Client: My target is the ribosome association toxin RatA from Piscirickettsia. The site pairs an exposed hydrophobic helix with a strand hairpin bearing arginine and lysine. How does a binder cover the greasy surface while accommodating those charges?

The target sequence: MKVNRKALVPYCVEEMYPLIQGIEHYAEFLPWCSESVILSESDDAVVARLTISRGSLKKSFTTRNRGTENQAVYMELVEGPFRSLTGCWRLEPLADNACRVLLDVEFEFSNKLVAIAFGPIFNTVVSSMVDAFLKRARVIYGEREL

My starting design, an 81-residue minibinder: DLAQLREDKQLVRDLIDVLEADNTPKANELARAYKAILAQDIRTVEQLEKPMKKVYKRYEKEINEFWARQQAQGGGGDANQ

In silico complex, binder last:
Amino acid sequence: MKVNRKALVPYCVEEMYPLIQGIEHYAEFLPWCSESVILSESDDAVVARLTISRGSLKKSFTTRNRGTENQAVYMELVEGPFRSLTGCWRLEPLADNACRVLLDVEFEFSNKLVAIAFGPIFNTVVSSMVDAFLKRARVIYGEREL
Amino acid sequence: DLAQLREDKQLVRDLIDVLEADNTPKANELARAYKAILAQDIRTVEQLEKPMKKVYKRYEKEINEFWARQQAQGGGGDANQ
């Protein structure tokens, strides 16, 4: 399973990067994300757990996130209902007040039952993430035009 | 194993709950199909996965329409406010 998204946003990389790295705030604005907590931090990595839910359907997973300031965030699976999960945010500056945001996520669920029951929820969250971060940027930094 | 099968059955019950909360004829039909699977004497993860896969293939269009409607109603673990 692969999800690839991109958007041109009227916010610079220095504005978008802190939003992406603010994992503890994801439950405030990501659709169907009911919990987002940091489990540990080190100089170069953050381990965080996200909980995705729709009604009674609920699953948590833990990632290790490594950032290159204002450029990229790499995500890898620590624990969860996946055989594999990797992700990459990339930020490409376009102008003083604009950038291109790219998200690439690749994953396989641990078994077919998880894929059937939870897969649609997870796909929806990941597929909507770029738009959700754009909406969050509007709340935090204000409305802007390209 | 027995712990994994218990978790998987609970996941199916949770899916049934989401479908019944929607309370449309198509969602209720899907919920009944999953309930019929759970009513069988299932003792292994494979015995659960096979009929779940058959229901998914039979109702794939209806399942896709259901999740598209759920997405359009606005996500969030709760009301989208």
């Amino acid at each position: 399973m692969k999800v690839n998204r991109k958007a041109l946003v009227p916010y610079c990389v220095e504005e978008m990067y802190p939003l992406i790295q603010g994992i503890e705030h994801y439950a405030e604005f990501l659709p169907w994300c009911s919990e987002s907590v940091i489990l540990s931090e080190s100089d170069d990595a953050v381990v965080a757990r996200l909980t995705i839910s729709r009604g009674s359907l609920k699953k948590s997973f833990t990632t290790r996130n490594r950032g290159t300031e204002n450029q990229a965030v790499y995500m890898e699976l620590v624990e969860g209902p996946f055989r594999s999960l990797t992700g990459c945010w990339r930020l490409e500056p376009l102008a003083d007040n604009a950038c291109r945001v790219l998200l690439d996520v690749e994953f396989e669920f641990s078994n077919k039952l998880v894929a059937i029951a939870f897969g649609p929820i997870f796909n929806t969250v990941v597929s909507s993430m770029v738009d959700a971060f754009l909406k969050r940027a509007r709340v935090i930094y204000g409305e802007r035009e390209l | 194993d027995l712990a994994q099968l218990r978790e998987d059955k609970q996941l199916v019950r949770d899916l049934i709950d989401v479908l019944e909360a929607d309370n449309t004829p198509k969602a209720n039909e899907l919920a009944r199909a999953y309930k019929a699977i759970l009513a069988q004497d299932i003792r292994t993860v494979e015995q659960l996965e096979k009929p779940m896969k058959k229901v998914y293939k039979r109702y794939e269009k209806e399942i896709n329409e259901f999740w598209a409607r759920q997405q359009a109603q606005g996500g969030g673990g709760d009301a989208n406010q």

Consultant: It approaches the site with helices 1 and 3. Nothing here is measured: the structures and all effects on binding are model predictions. Each trial is compared with the parent sequence, the best design up to that point, and every change is in the binder.

Client: Is binding stronger or weaker with Asp14→Glu + Gln71→Met?

Consultant: Stronger, by prediction, so both enter the parent sequence. In helix 1, Glu14 keeps the aspartate's contacts with target Ser56 and Leu57. In helix 3, Gln71 meets only target Thr124, whereas Met71 also reaches Pro31, Trp32, Val125 and Ser128. A flexible nonpolar chain plausibly suits that largely hydrophobic patch, but the pose shifts and neither change is tested alone.

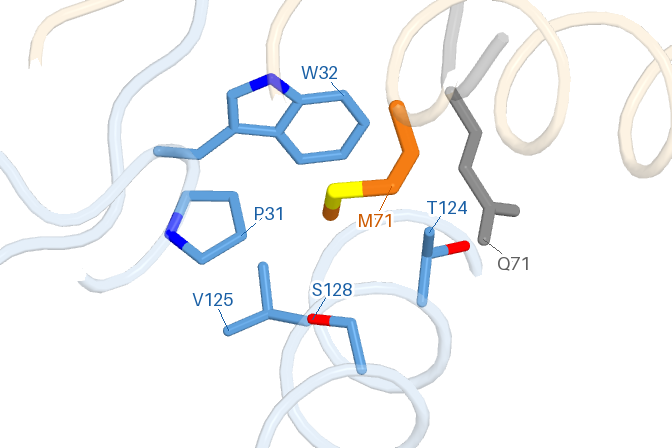
Gln71→Met beside target Pro31, Trp32, Thr124, Val125 and Ser128, with the old side chain gray, the new one orange and target residues blue. Only one of the repeated predictions is pictured each time, with dashes for its possible hydrogen bonds; some don't hold up in repeat predictions, and the text doesn't count them.

Client: Rank Val45→Pro against the parent sequence.

Consultant: The variant is predicted to bind more strongly, and Pro45 is carried forward. Neither residue at this helix 3 position holds a steady target contact, so the effect is presumably indirect. The binder repositions: its Asp17 hydrogen-bonds to target Ser56, its Glu49 meets target Leu113, and its Tyr56 moves from target Ile116 to Pro120.

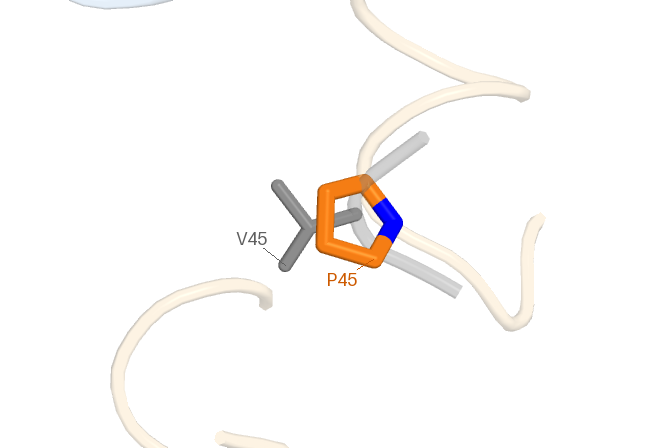
Val45→Pro, with no target residue near enough to draw.

Client: Could Trp67→Val boost binding?

Consultant: No, predicted binding drops sharply, so Trp67 stays. From helix 3, its ring spans target Arg54, Leu57 and Ile121. Valine meets Trp32, Pro120 and Thr124 instead, in a shifted pose. It is probably too small to bridge the target's hairpin and helix.

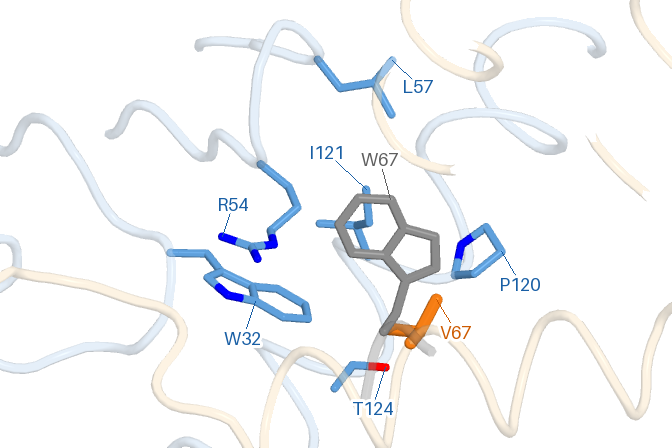
Trp67→Val among target Trp32, Arg54, Leu57, Pro120, Ile121 and Thr124.

Client: Does binding rise after Asp8→Tyr?

Consultant: No, it falls steeply in the model, and Asp8 remains. Tyrosine keeps this helix 1 position against target Leu113 and adds a hydrogen bond to Asn111. However, binder Tyr56 leaves target Pro120, and binder Lys53 approaches target Lys112. That repulsion, with the loss of an acid, may outweigh the new bond.

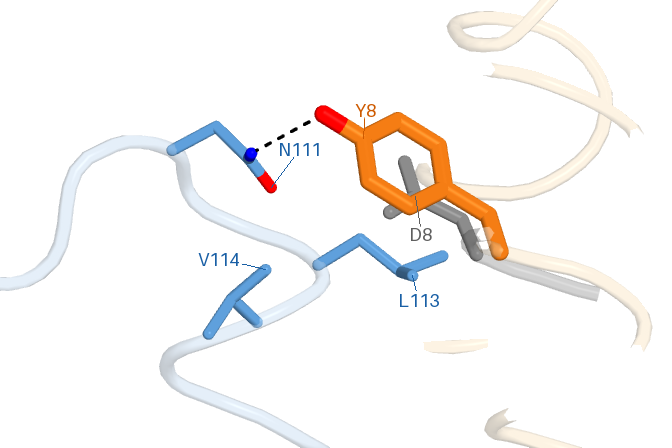
Asp8→Tyr near target Asn111, Leu113 and Val114.

Client: What does Glu62→Asp do to complex formation?

Consultant: It is predicted to leave it about the same, and is not adopted. Neither acid has a steady target contact from this spot in helix 3, and the charge is conserved.

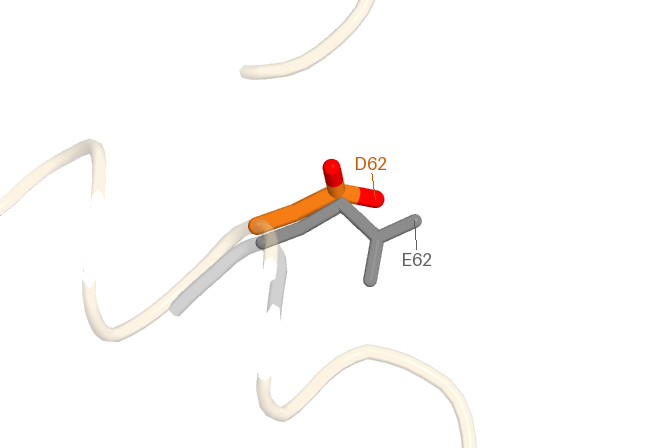
Glu62→Asp, with no target residue within drawing range.

Client: How does Glu14→Ser alter recognition of the target?

Consultant: Predicted recognition worsens, so Glu14 is kept. Serine still touches target Ser56 and Leu57, but binder Tyr56 loses target Pro120. Glutamate's reach, or its charge near the basic hairpin, may be what is missing.

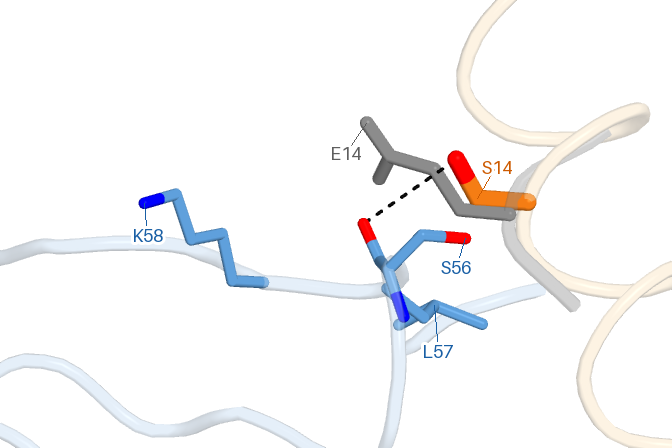
Glu14→Ser beside target Ser56, Leu57 and Lys58.

Client: Stronger or weaker with Glu14→Asp + Asp17→Trp + Ile63→Val + Met71→Tyr?

Consultant: Neither; the prediction is about equal, and the parent sequence stands. In helix 1, Asp14 gains a hydrogen bond to target Ser56, while Trp17 gives one up and rests on Gly55. In helix 3, Val63 retains target Pro120, and Tyr71 keeps Trp32 and Val125 while bonding to the Ser53 backbone. Gains and losses may cancel.

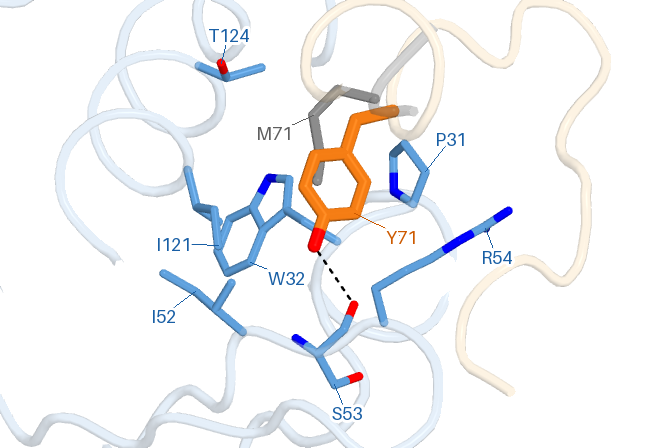
Met71→Tyr near target Pro31, Trp32, Ile52, Ser53 and Arg54.

Client: Which binds more strongly, Leu15→Ile + Glu49→Leu or the parent sequence?

Consultant: They look equivalent in the model, so neither change is taken up. Ile15, in helix 1, adds target Ile121 to its Ala117 contact. Leu49, in helix 3, lies against target Lys112 and Leu113 as glutamate does. Extra hydrophobic contact may be offset by losing an acid beside a lysine.

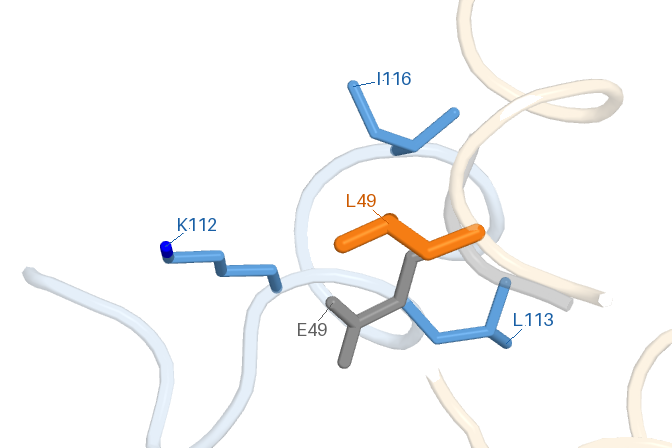
Glu49→Leu beside target Lys112, Leu113 and Ile116.

Client: Could Leu11→Phe + Glu14→Met + Val18→Leu + Ile63→Ala strengthen binding?

Consultant: No, the set is predicted to weaken it greatly and is discarded. In helix 1, Phe11 keeps target Lys59 but loses Ala117, while Met14 and Leu18 retain their predecessors' partners. Ala63 no longer reaches target Pro120, and binder Tyr56 also leaves it as the pose shifts. Uncovering that proline could be costly, but no single change can be blamed.

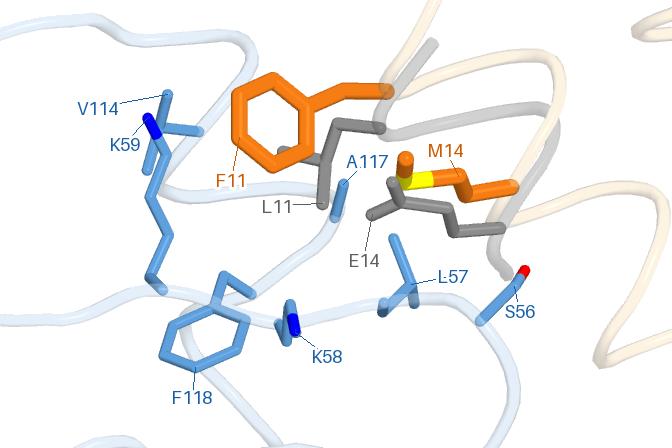
Leu11→Phe + Glu14→Met near target Ser56, Leu57, Lys59 and Ala117.

Client: Does binding go up with Gln70→Tyr + Gly74→Trp?

Consultant: No, computed binding falls a long way, and both are dropped. Tyr70, in helix 3, keeps a backbone hydrogen bond with target Arg54 and adds further contact there. Loop residue Gly74 only grazes the target, whereas tryptophan reaches Trp32, Arg54, Ile121 and Val125. The bulk may lever the binder out of position, since its Glu49 loses target Leu113 and its Tyr56 loses Pro120.

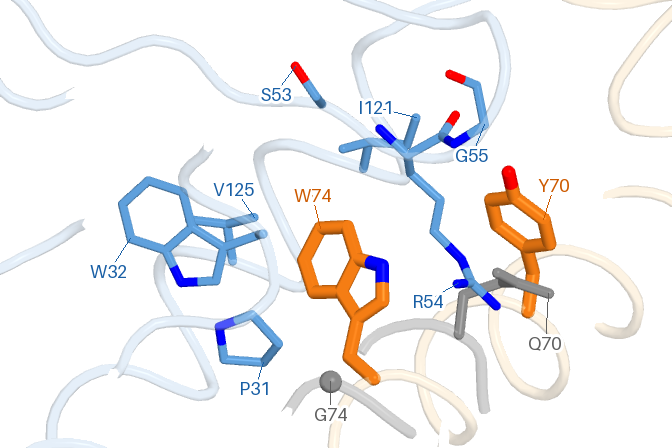
Gln70→Tyr + Gly74→Trp near target Trp32, Arg54, Ile121 and Val125.

Client: What is the outlook for the complex with Glu14→Asp + Pro51→Leu?

Consultant: Its formation is predicted to be strongly disfavoured, so the parent sequence is unchanged. Asp14 still meets target Ser56 and Leu57, and position 51 has no steady target contact either way. Replacing a proline within helix 3 might reshape it, which would fit binder Glu49 and Tyr56 losing target Leu113 and Pro120. The two effects cannot be separated.

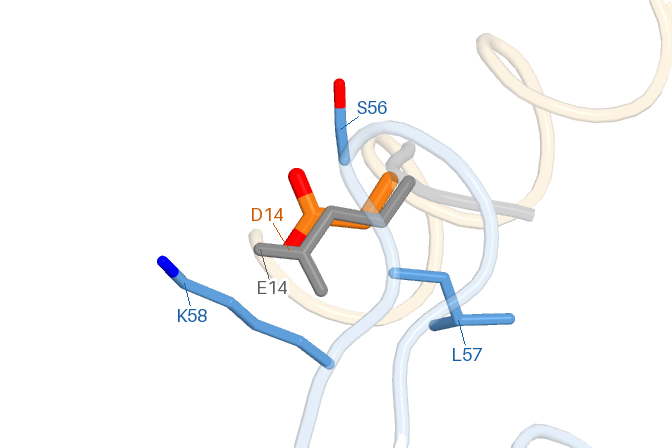
Glu14→Asp beside target Ser56, Leu57 and Lys58.

Client: How does recognition respond to Met52→Ile?

Consultant: It becomes much worse in the prediction, so Met52 stays. Isoleucine keeps target Leu113 and adds Ile116, but the pose moves and both binder Tyr56 and Ile63 come off target Pro120. A stiff, branched side chain may fit this part of helix 3 less well than pliable methionine.

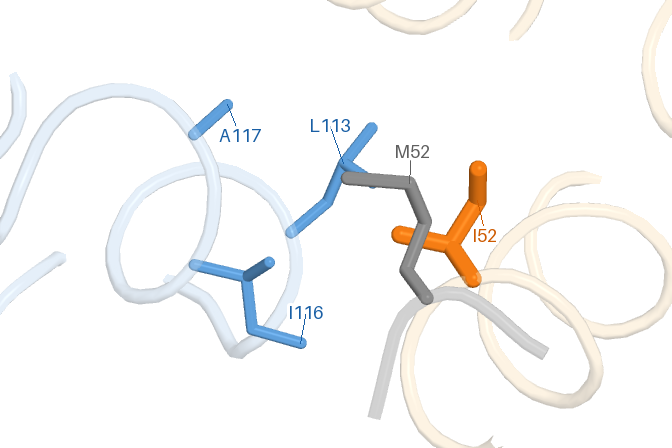
Met52→Ile beside target Leu113, Ile116 and Ala117.

Client: Is the Glu14→Leu variant stronger or weaker?

Consultant: Weaker, according to the model, and it is set aside. Leucine retains target Ser56 and Leu57, but the pose shifts and binder Asp17 loses its hydrogen bond to Ser56. Taken with the serine result, this suggests that position 14 prefers both length and a polar tip.

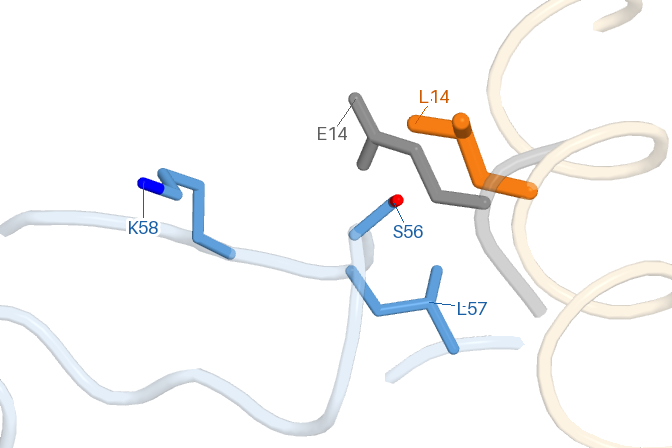
Glu14→Leu beside target Ser56, Leu57 and Lys58.

Client: How does Leu11→Phe + Glu14→Gln + Leu15→Ile + Lys53→Leu rank against the parent sequence?

Consultant: The variant is predicted to be stronger, and all four are carried forward. Phe11 adds target Leu57, Phe118 and Ile121 to leucine's Lys59 and Ala117. Gln14 hydrogen-bonds to the target's Lys58 backbone, and Ile15 stays on Ala117. In helix 3, Leu53 settles against target Ile116, which lysine only brushes, and removes a positive charge near Lys112. The credit is shared, and since Phe11 also appears in an earlier, much weaker variant, its fit probably depends on its neighbours.

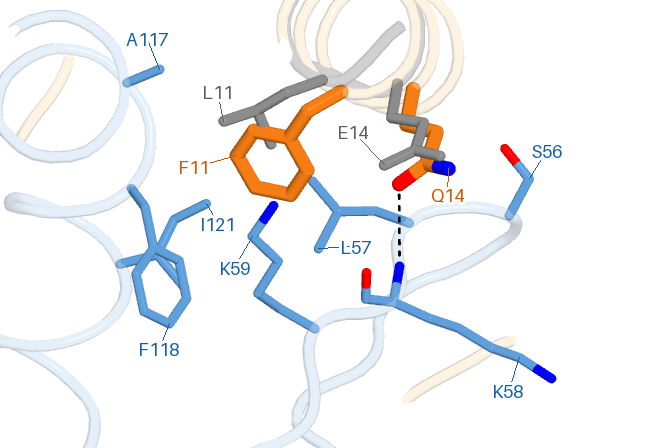
Leu11→Phe + Glu14→Gln near target Leu57, Lys58, Lys59, Ala117, Phe118 and Ile121.

Client: Might Ile15→Val + Gly75→Pro boost binding?

Consultant: No, predicted binding stays level, and neither is kept. The shorter Val15 loses target Ala117 and only skims Leu57, while Pro75 gives the loop a contact with target Ser34. These look like minor or offsetting effects.

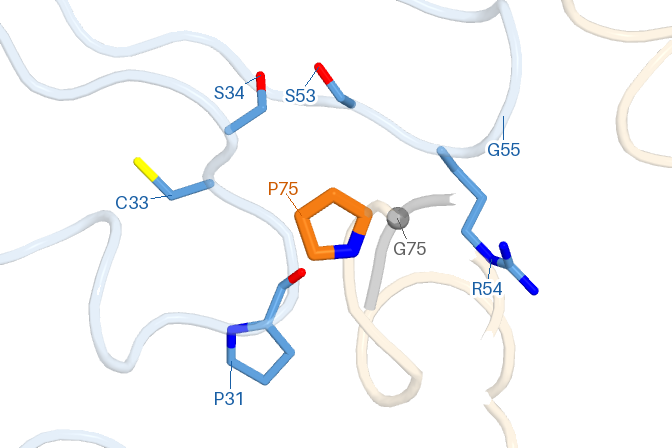
Gly75→Pro near target Pro31, Ser34 and Arg54.

Client: Does binding rise after Phe11→Asp + Met71→Asp + Gln73→Asp + Asn80→Leu?

Consultant: No, it is predicted to fall heavily, so the parent sequence holds. Asp11 and Asp71 form salt bridges with target Lys59 and Arg54 respectively, but each gives up a broad hydrophobic patch. Asp73, in helix 3, loses glutamine's hydrogen bond to Arg54, and loop position 80 has no steady contact either way. Exposed salt bridges probably cannot repay the lost burial.

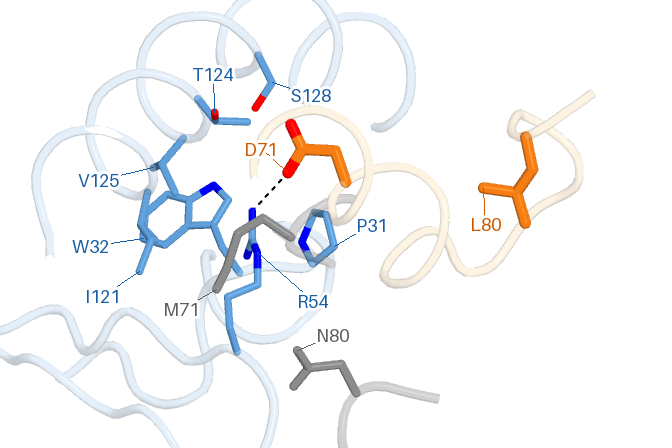
Met71→Asp + Asn80→Leu, with target Trp32, Arg54, Ile121, Thr124 and Val125.

Client: How does the complex fare with Phe11→Leu + Val12→Ser + Leu53→Glu + Met71→Pro?

Consultant: It is strongly disfavoured in the model, and none of these is retained. Leu11 gains target Val114 but loses Phe118 and Ile121, while Ser12, like valine, hardly meets Leu113. Glu53 gains a salt bridge to target Lys112. Pro71 abandons the Trp32 patch for Arg54 and may distort helix 3. The pose shifts, and lost hydrophobic packing is again a plausible cause.

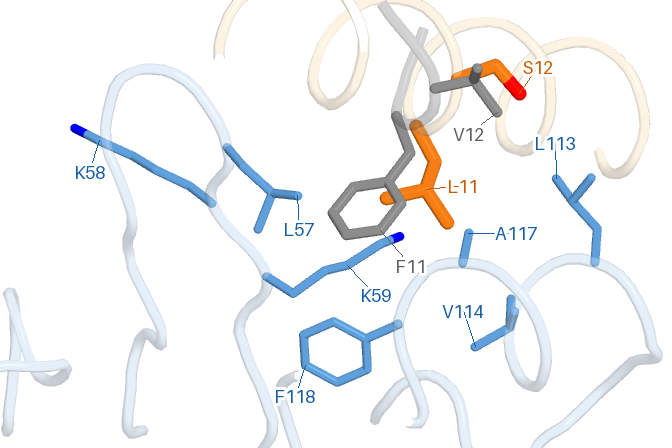
Phe11→Leu + Val12→Ser near target Leu57, Leu113, Val114, Ala117 and Phe118.

Client: What happens to recognition with Ile15→Met + Asp17→Lys?

Consultant: It is essentially unchanged by prediction, so the parent sequence stays. Met15 adds target Leu57 to its Ala117 contact, while Lys17 gives up the hydrogen bond to Ser56. Either that bond is dispensable or the added packing compensates.

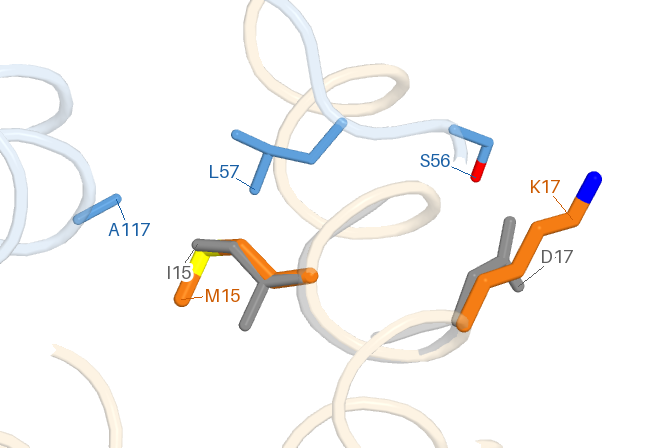
Ile15→Met + Asp17→Lys near target Ser56, Leu57 and Ala117.

Client: Which design comes out best overall?

Consultant: The one carrying Leu11→Phe + Asp14→Gln + Leu15→Ile + Val45→Pro + Lys53→Leu + Gln71→Met relative to the start. Its predicted binding is far better than the starting design's, and its interface is modelled with confidence.

Its sequence: DLAQLREDKQFVRQIIDVLEADNTPKANELARAYKAILAQDIRTPEQLEKPMLKVYKRYEKEINEFWARQMAQGGGGDANQ

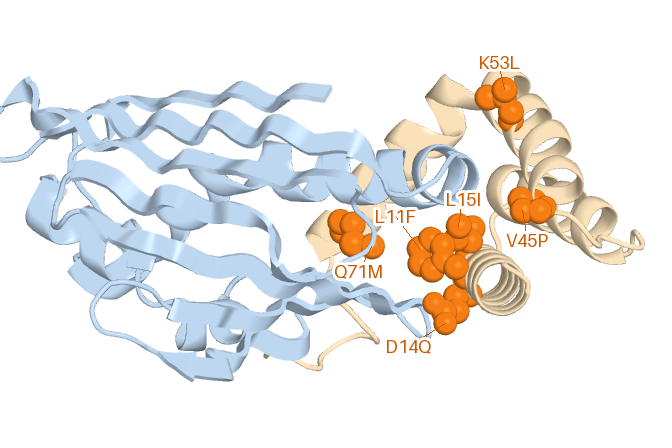
The whole final complex, target pale blue and binder pale orange, with side chains that differ from the start as orange spheres.

Client: So what does this target want from a binder?

Consultant: The predictions favor large hydrophobic side chains between the target's hairpin and helix: binder Phe11 against target Leu57, Ala117, Phe118 and Ile121, Trp67 across Leu57 and Ile121, and Met71 on the patch around Trp32 and Val125. Along the target helix, they favor flexible Met52 on Leu113, nonpolar Leu53 on Ile116, and Tyr56 and Ile63 over Pro120. Every weaker variant loses the contact between Tyr56 and Pro120, though that may be a symptom rather than the cause.

At the edges, they favor a long polar residue at binder position 14, Asp8 over tyrosine, and Gln70 and Gln73 bonding to target Arg54. Pro45 appears to help indirectly, while position 15 accepts several aliphatic residues.

They argue against shrinking Trp67, putting isoleucine at 52, crowding positions 70 and 74 together with aromatic rings, and trading hydrophobic packing for salt bridges.